The target is CD59 glycoprotein isoform X1 from Notolabrus celidotus.

Target sequence: MSQTGLSEVFLLATAEKLTTEKTDWGKCSALDCHRCVSKKAGGPCELTVETCNPEKGACAAARFLRAPFGQYQKCMRLEDCEMLQTNSFININCCTEDMCNSF

Starting nanobody, numbered sequentially along the chain: QVQLAESGGGLVQPGGSLRLSCSASGGTSNIFRMGWYRQAPGKQRELVASIYTDSGGTTNYADSVKGRFTISRDNVEKRVYLEMNNLKPEDTAVYYCNALDLFDEYWGQGTQVTVSS

Co-folded model of the target and the binder:
């Protein structure tokens, strides 16, 4: 499966007819995300593009809420990103469209 | 710096069982997920099982191992286990312990599991 999926509108098949399954997809290729990692406030990072491994279905943008106030933008598994949304030491946004992880 | 140490790999016949162990040491207080990946020769590394450390211990498994493998943890020592039952030749791989903290991902050196008649 290419990372970003194929979308189809699934219709119930009636007892007498098969309906065409159709999904809308915005992209057939791997998810691309902003990539920048800074382990402290004001730390340098070169903003680049990361093409995600298939298991990483999200782009993350995160800022730490305690010293040294690091931040990152990177590919992440959606479940991991969503787990971090409940953590009080990090403010993290999770999204699933190309390059969506801007601050 | 987190360090991961695996043990428990070996040679076993099909249908057999193994238990892998991984311990984490160093700055482990921010680890939120531990787990196991595997890599067979010529293939990409794949997730086998994972467990989150900050809630009810939610687990995830690759479809190919569901019902045969069980991941569990011991939070006192930041240790995870992978119980592997009904092993098959396709389970042959190097198994790597993996940990995620809030910022970084860590890997063990790997332990070989070989399932062969």
């Amino acid at each position: 499966m290419s990372q970003t999926g194929l979308s189809e509108v699934f219709l119930l098949a009636t007892a007498e007819k098969l309906t065409t399954e159709k999904t809308d997809w915005g992209k057939c290729s791997a998810l691309d995300c902003h990539r920048c990692v800074s382990k402290k406030a004001g730390g340098p990072c070169e903003l680049t593009v990361e093409t995600c491994n298939p298991e990483k279905g999200a782009c993350a943008a995160a800022r730490f809420l305690r010293a040294p106030f690091g931040q990152y933008q990177k590919c992440m598994r959606l479940e991991d990103c969503e787990m971090l949304q409940t953590n009080s030491f990090i403010n993290i946004n999770c999204c699933t469209e190309d390059m969506c992880n801007s601050f | 710096q987190v360090q991961l140490a695996e043990s428990g790999g070996g040679l076993v016949q099909p249908g057999g069982s193994l238990r892998l162990s991984c311990s984490a040491s160093g700055g482990t207080s921010n680890i939120f997920r531990m787990g196991w990946y595997r890599q067979a020769p010529g293939k990409q590394r794949e997730l086998v099982a994972s467990i989150y450390t900050d809630s009810g211990g939610t687990t995830n498994y690759a479809d190919s191992v569901k019902g045969r493998f069980t991941i569990s943890r011991d939070n006192v020592e930041k240790r995870v286990y992978l119980e592997m039952n009904n092993l098959k030749p396709e389970d042959t791989a190097v198994y790597y312990c993996n940990a995620l903290d809030l910022f970084d991902e860590y890997w063990g050196q790997g332990t070989q599991v070989t399932v062969s008649s």

Nothing here has been assayed: all structures and effects on binding are model predictions.

Round 1 makes two CDR1 swaps, F32Y and R33G. The binder's F32 rests against target D80 and L84, while R33 forms a salt bridge with D80 near the like-charged target R77. The variant is predicted to bind worse. It docks differently, with Y32 on target F64 and P68 and G33 grazing F89, perhaps because the salt bridge held the original orientation.

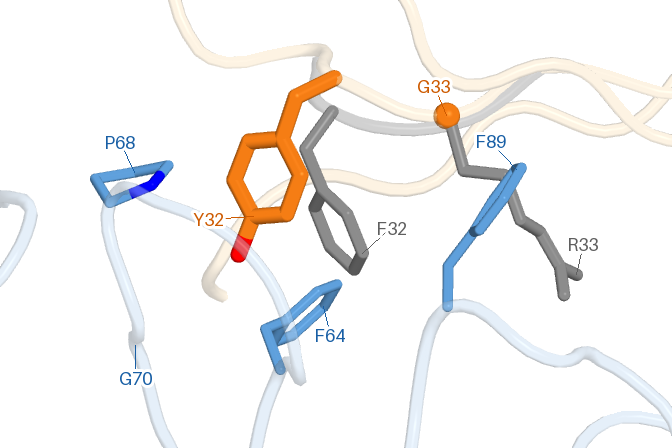
F32Y and R33G by target F64, P68 and F89, with the old binder laid onto the new pose, old side chains in gray, new ones in orange and target residues in blue. The close-ups each come from a single predicted structure, whose polar contacts are dashed; the text follows the consensus of the predictions, so the two can differ.

Round 2 replaces the same two partners of target D80, using F32G and R33W. The result is a large predicted loss. The model cannot place the binder reliably, possibly because both a hydrophobic ring and the positive charge are gone.

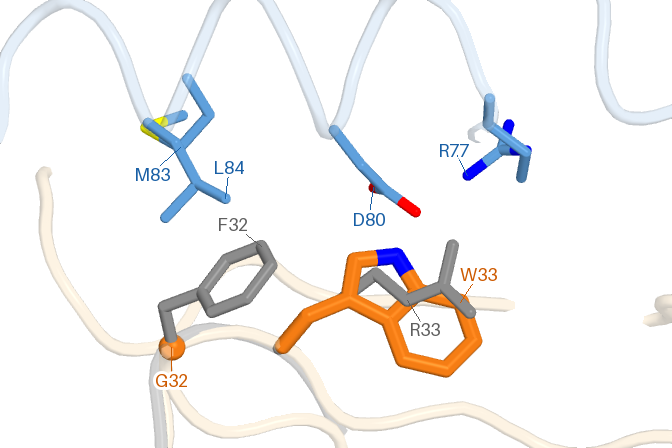
F32G and R33W laid onto the earlier pose, near target R77, D80, M83 and L84.

Round 3 tries F103W in CDR3. The phenylalanine lies against target V37, S38, K39, F64, G70, Q71 and Y72, and its backbone hydrogen-bonds to K74. This is a predicted gain, and the variant becomes the current lead. Tryptophan keeps all those partners, so its larger ring probably fills the same site more fully. Binder F32 also picks up target M83.

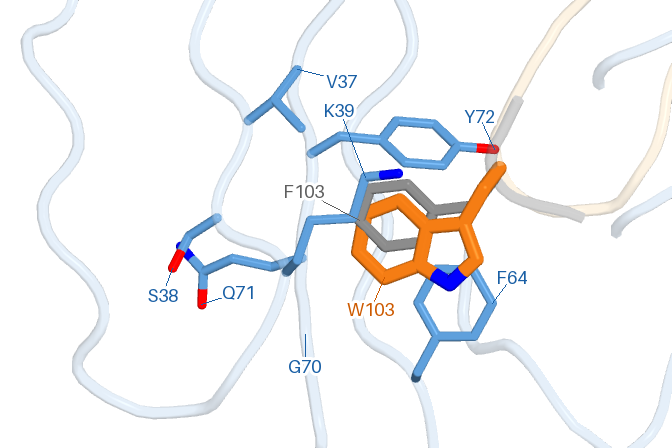
F103W among target V37, K39, F64, Q71 and Y72.

Round 4 pairs L100V with L102Y, both in CDR3. L100 contacts target D80, and L102 touches target F64 and N87, with a backbone hydrogen bond to Y72. The pair is predicted to bind better than the current lead and is carried forward. V100 only brushes D80, while Y102 keeps the backbone bond, covers F64, L84 and I90, and hydrogen-bonds to N87. Binder S50 gains a hydrogen bond to target R77, and Y52 loses one to the backbone of target D80. Tyrosine seems well suited to a hydrophobic patch with a polar edge, though neither swap is tested alone.

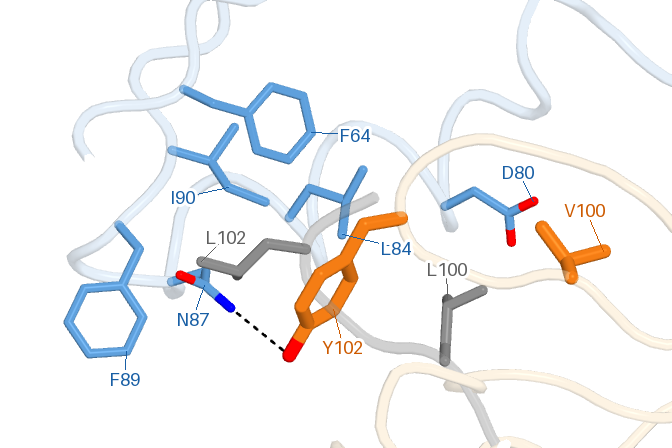
L100V and L102Y with target F64, D80, L84, N87 and I90.

Round 5 combines F32H with T58I in CDR2. F32 now spans target D80, M83 and L84, which lie in a helix, and T58 hardly reaches target E79. A large predicted loss follows. H32 gives up M83, I58 moves against it, and the bond from binder S50 to target R77 disappears. A smaller, more polar ring may cover the helix poorly, but the isoleucine could also contribute.

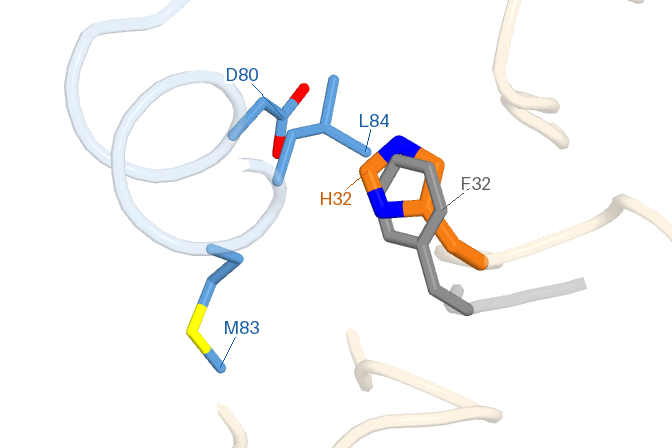
F32H beside target D80, M83 and L84.

Round 6 tests R33Y alone, replacing the arginine that lies against target R77 and pairs with D80. The variant is predicted to bind much worse. In a different pose, Y33 hydrogen-bonds to target N87 and rests on F89. This suggests that the arginine anchors the binder despite the positive charge next to it.

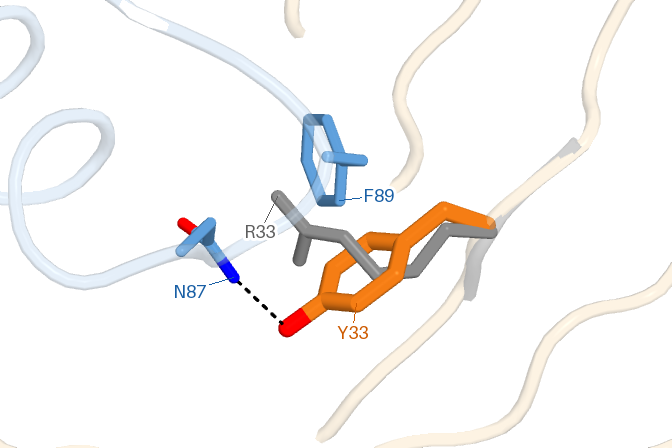
R33Y near target N87 and F89, with the old binder laid onto the new pose.

Round 7 brings Y52R in CDR2 together with W103Y. Y52 contacts target E79 and M83 and hydrogen-bonds to D80, while W103 occupies the site around target V37, F64 and Y72. Predicted binding falls sharply, and no dependable pose emerges. Arginine might seem a match for the nearby acids, but it may be a poor substitute for a ring against M83. The two swaps cannot be separated here.

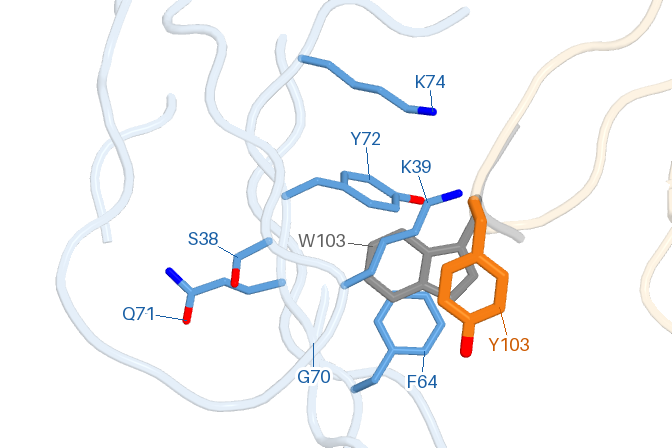
W103Y laid onto the earlier pose, among target K39, F64, Y72 and K74.

Round 8 makes S55Y and D104R. S55 in CDR2 has no lasting contact with the target, and D104 in CDR3 forms a salt bridge with target K39. The outcome is a large predicted loss. Y55 finds no steady partner either, and R104 only skims target K39 and K74. The likelier cause is the charge reversal, which breaks the bridge and puts a positive group near two lysines.

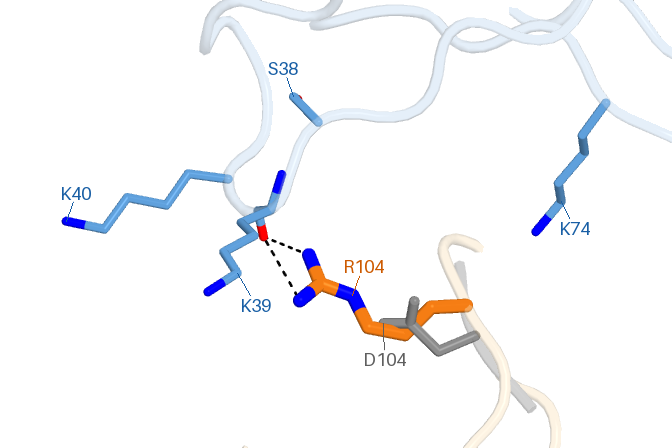
D104R near target K39, K40 and K74.

Round 9 applies Y52K and D54A in CDR2. Both original residues touch target M83, and Y52 also meets E79 and D80. This design is predicted to bind far worse than the current lead. Its placement is uncertain, so there are no contacts to interpret, but it again suggests that a positive charge cannot stand in for the ring at 52.

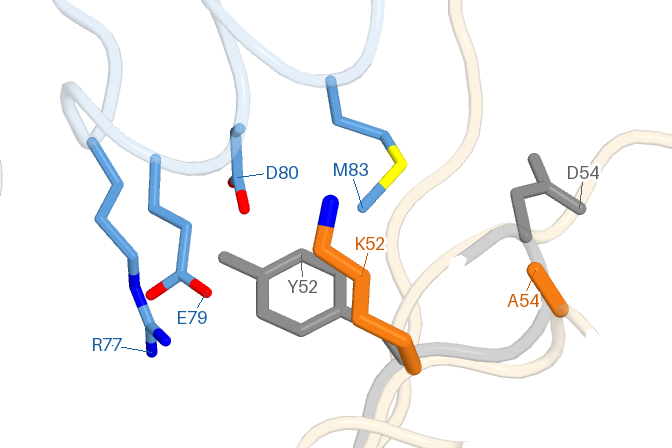
Y52K and D54A laid onto the earlier pose, by target E79, D80 and M83.

Round 10 introduces F32N and W103H, replacing the ring on target M83 and L84 and the ring between target V37, F64 and Y72. The pair gives a large predicted loss. The model settles on no trustworthy pose, plausibly because smaller, polar side chains weaken two hydrophobic contacts at once.

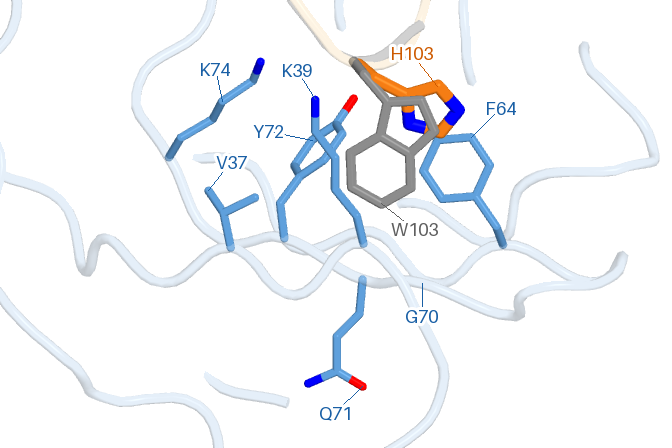
W103H laid onto the earlier pose, among target V37, K39, F64 and Y72.

Round 11 isolates Y52H, where tyrosine lies on target E79 and M83 and hydrogen-bonds to D80. The variant is predicted to bind worse. Histidine keeps the D80 bond and the M83 contact but no longer reaches E79, which suggests that the surface covered matters more than the hydrogen bond.

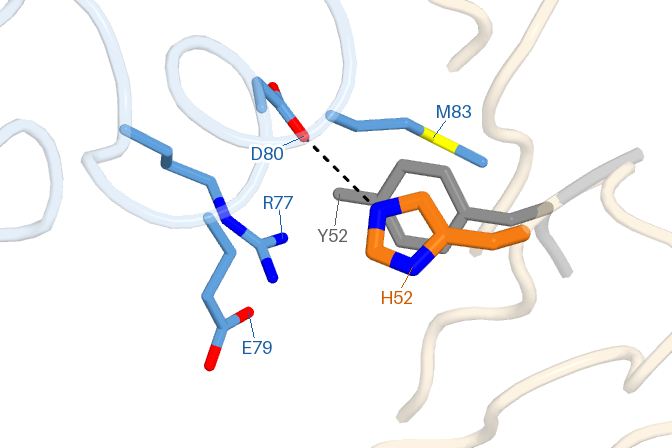
Y52H beside target E79, D80 and M83.

Round 12 returns to CDR1 with F32G and R33F, replacing the ring on target D80, M83 and L84 and the arginine paired with D80. This is a predicted loss. The binder takes another pose, with G32 grazing target F64 and F33 against F64, L84, N87, F89 and I90. That new hydrophobic contact apparently does not make up for the original ring and salt bridge.

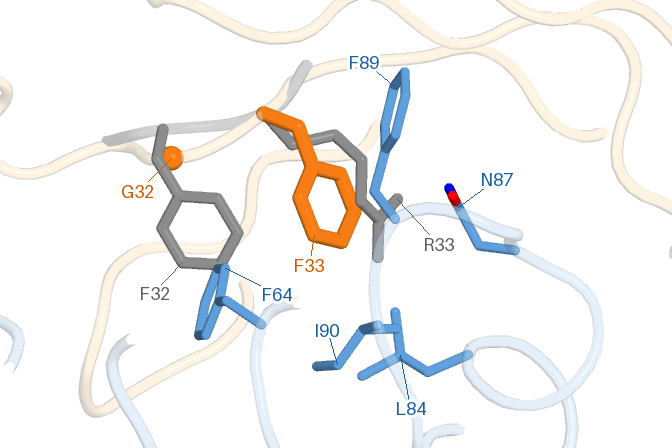
F32G and R33F by target F64, L84, F89 and I90, with the old binder laid onto the new pose.

Round 13 couples F32Y with W103Y, changing the ring on the target's helix and the ring in its V37, F64 and Y72 site. Predicted binding is about level, and the current lead stays. Y32 keeps the old contacts and adds a hydrogen bond to target D80, while Y103 loses target S38, G70 and Q71. The backbone bond of binder Y102 moves from target Y72 to K74. The effects may offset each other, or both sites may simply accept tyrosine. Since both swaps are tolerated here, their partners R33G and Y52R look the likelier causes of the losses in rounds 1 and 7.

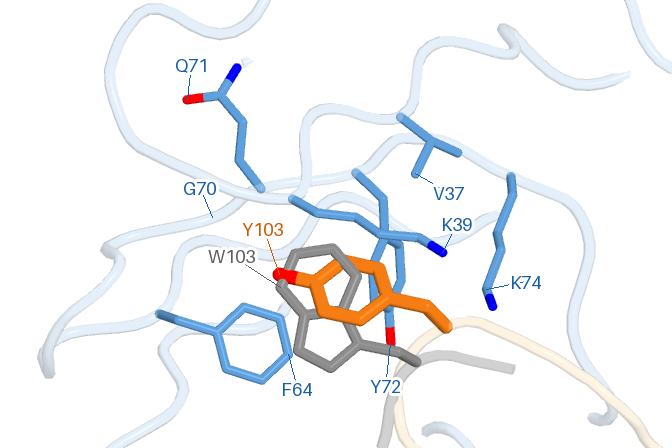
W103Y among target V37, K39, F64, Y72 and K74.

Round 14 removes two CDR2 hydroxyls with S50A and Y52F. S50 hydrogen-bonds to target R77, and Y52 bonds to target D80 while touching E79 and M83. The design is predicted to bind better and becomes the current lead. A50 has no stable contact, and F52 lies against E79, D80 and M83. The pose shifts, adding salt bridges from binder R33 to target E79 and from binder E105 to target R77. Giving up the hydrogen bonds may let the binder settle into better charge pairing, though neither swap can be credited alone.

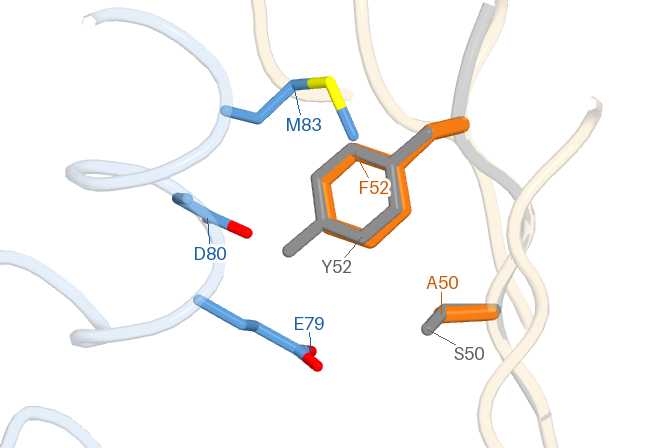
S50A and Y52F near target E79, D80 and M83, with the old binder laid onto the new pose.

Round 15 tries D54N, at an aspartate that touches target M83. Predicted binding is essentially unchanged, and the swap is not kept. Asparagine makes the same contact, so the charge here seems to matter little.

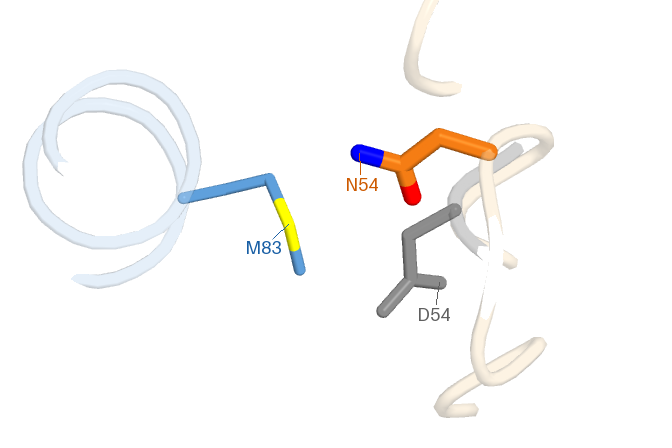
D54N next to target M83.

Round 16 joins F52L with N98L in CDR3. F52 covers target E79, D80 and M83, whereas N98 only grazes target R77. The result is a large predicted loss. L52 retains just M83, and L98 remains marginal. Binder F32 comes off target D80 and R33 off target R77, while V100 meets D80 and E105 moves close to its like charge. Leucine at 52 may cover too little of the helix, although N98L could share the responsibility.

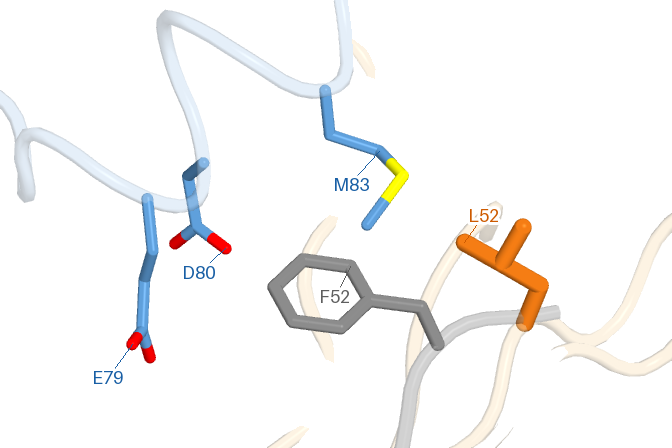
F52L beside target E79, D80 and M83.

The best design comes from round 14 and carries S50A, Y52F, L100V, L102Y and F103W. It is predicted to bind far better than the start, with a confidently modelled interface.

Final sequence: QVQLAESGGGLVQPGGSLRLSCSASGGTSNIFRMGWYRQAPGKQRELVAAIFTDSGGTTNYADSVKGRFTISRDNVEKRVYLEMNNLKPEDTAVYYCNAVDYWDEYWGQGTQVTVSS

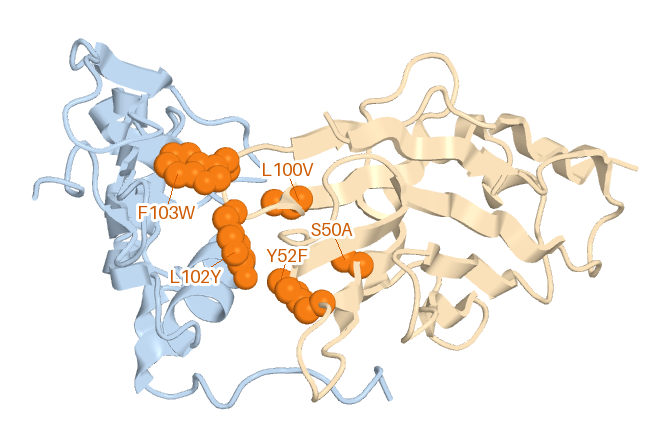
The final complex, with the target in pale blue, the binder in pale orange and the side chains that differ from the start as orange spheres.

For this target, the predictions favor aromatic side chains on two neighboring surfaces. On the strands, tryptophan at binder 103 fills the site around target V37, F64 and Y72, and tyrosine at 102 covers F64, L84, F89 and I90 while bonding to N87. Both also hydrogen-bond through their backbones. On the helix around target D80 and M83, phenylalanine suits binder 32 and 52. Tyrosine appears tolerated at 32 and 103, and position 54 accepts aspartate or asparagine.

The predictions also favor matched charges around these rings. In the final model, binder R33 pairs with target E55, E79 and D80, binder D104 with target K39, and binder E105 with target K56 and R77. The framework adds hydrogen bonds from Y37 to target E55 and R77, and from N60 to target E79. The changes to avoid are replacing R33, putting a positive charge at 52 or 104, and trading the rings at 32, 52 or 103 for smaller side chains, though most of these were tested only alongside another swap.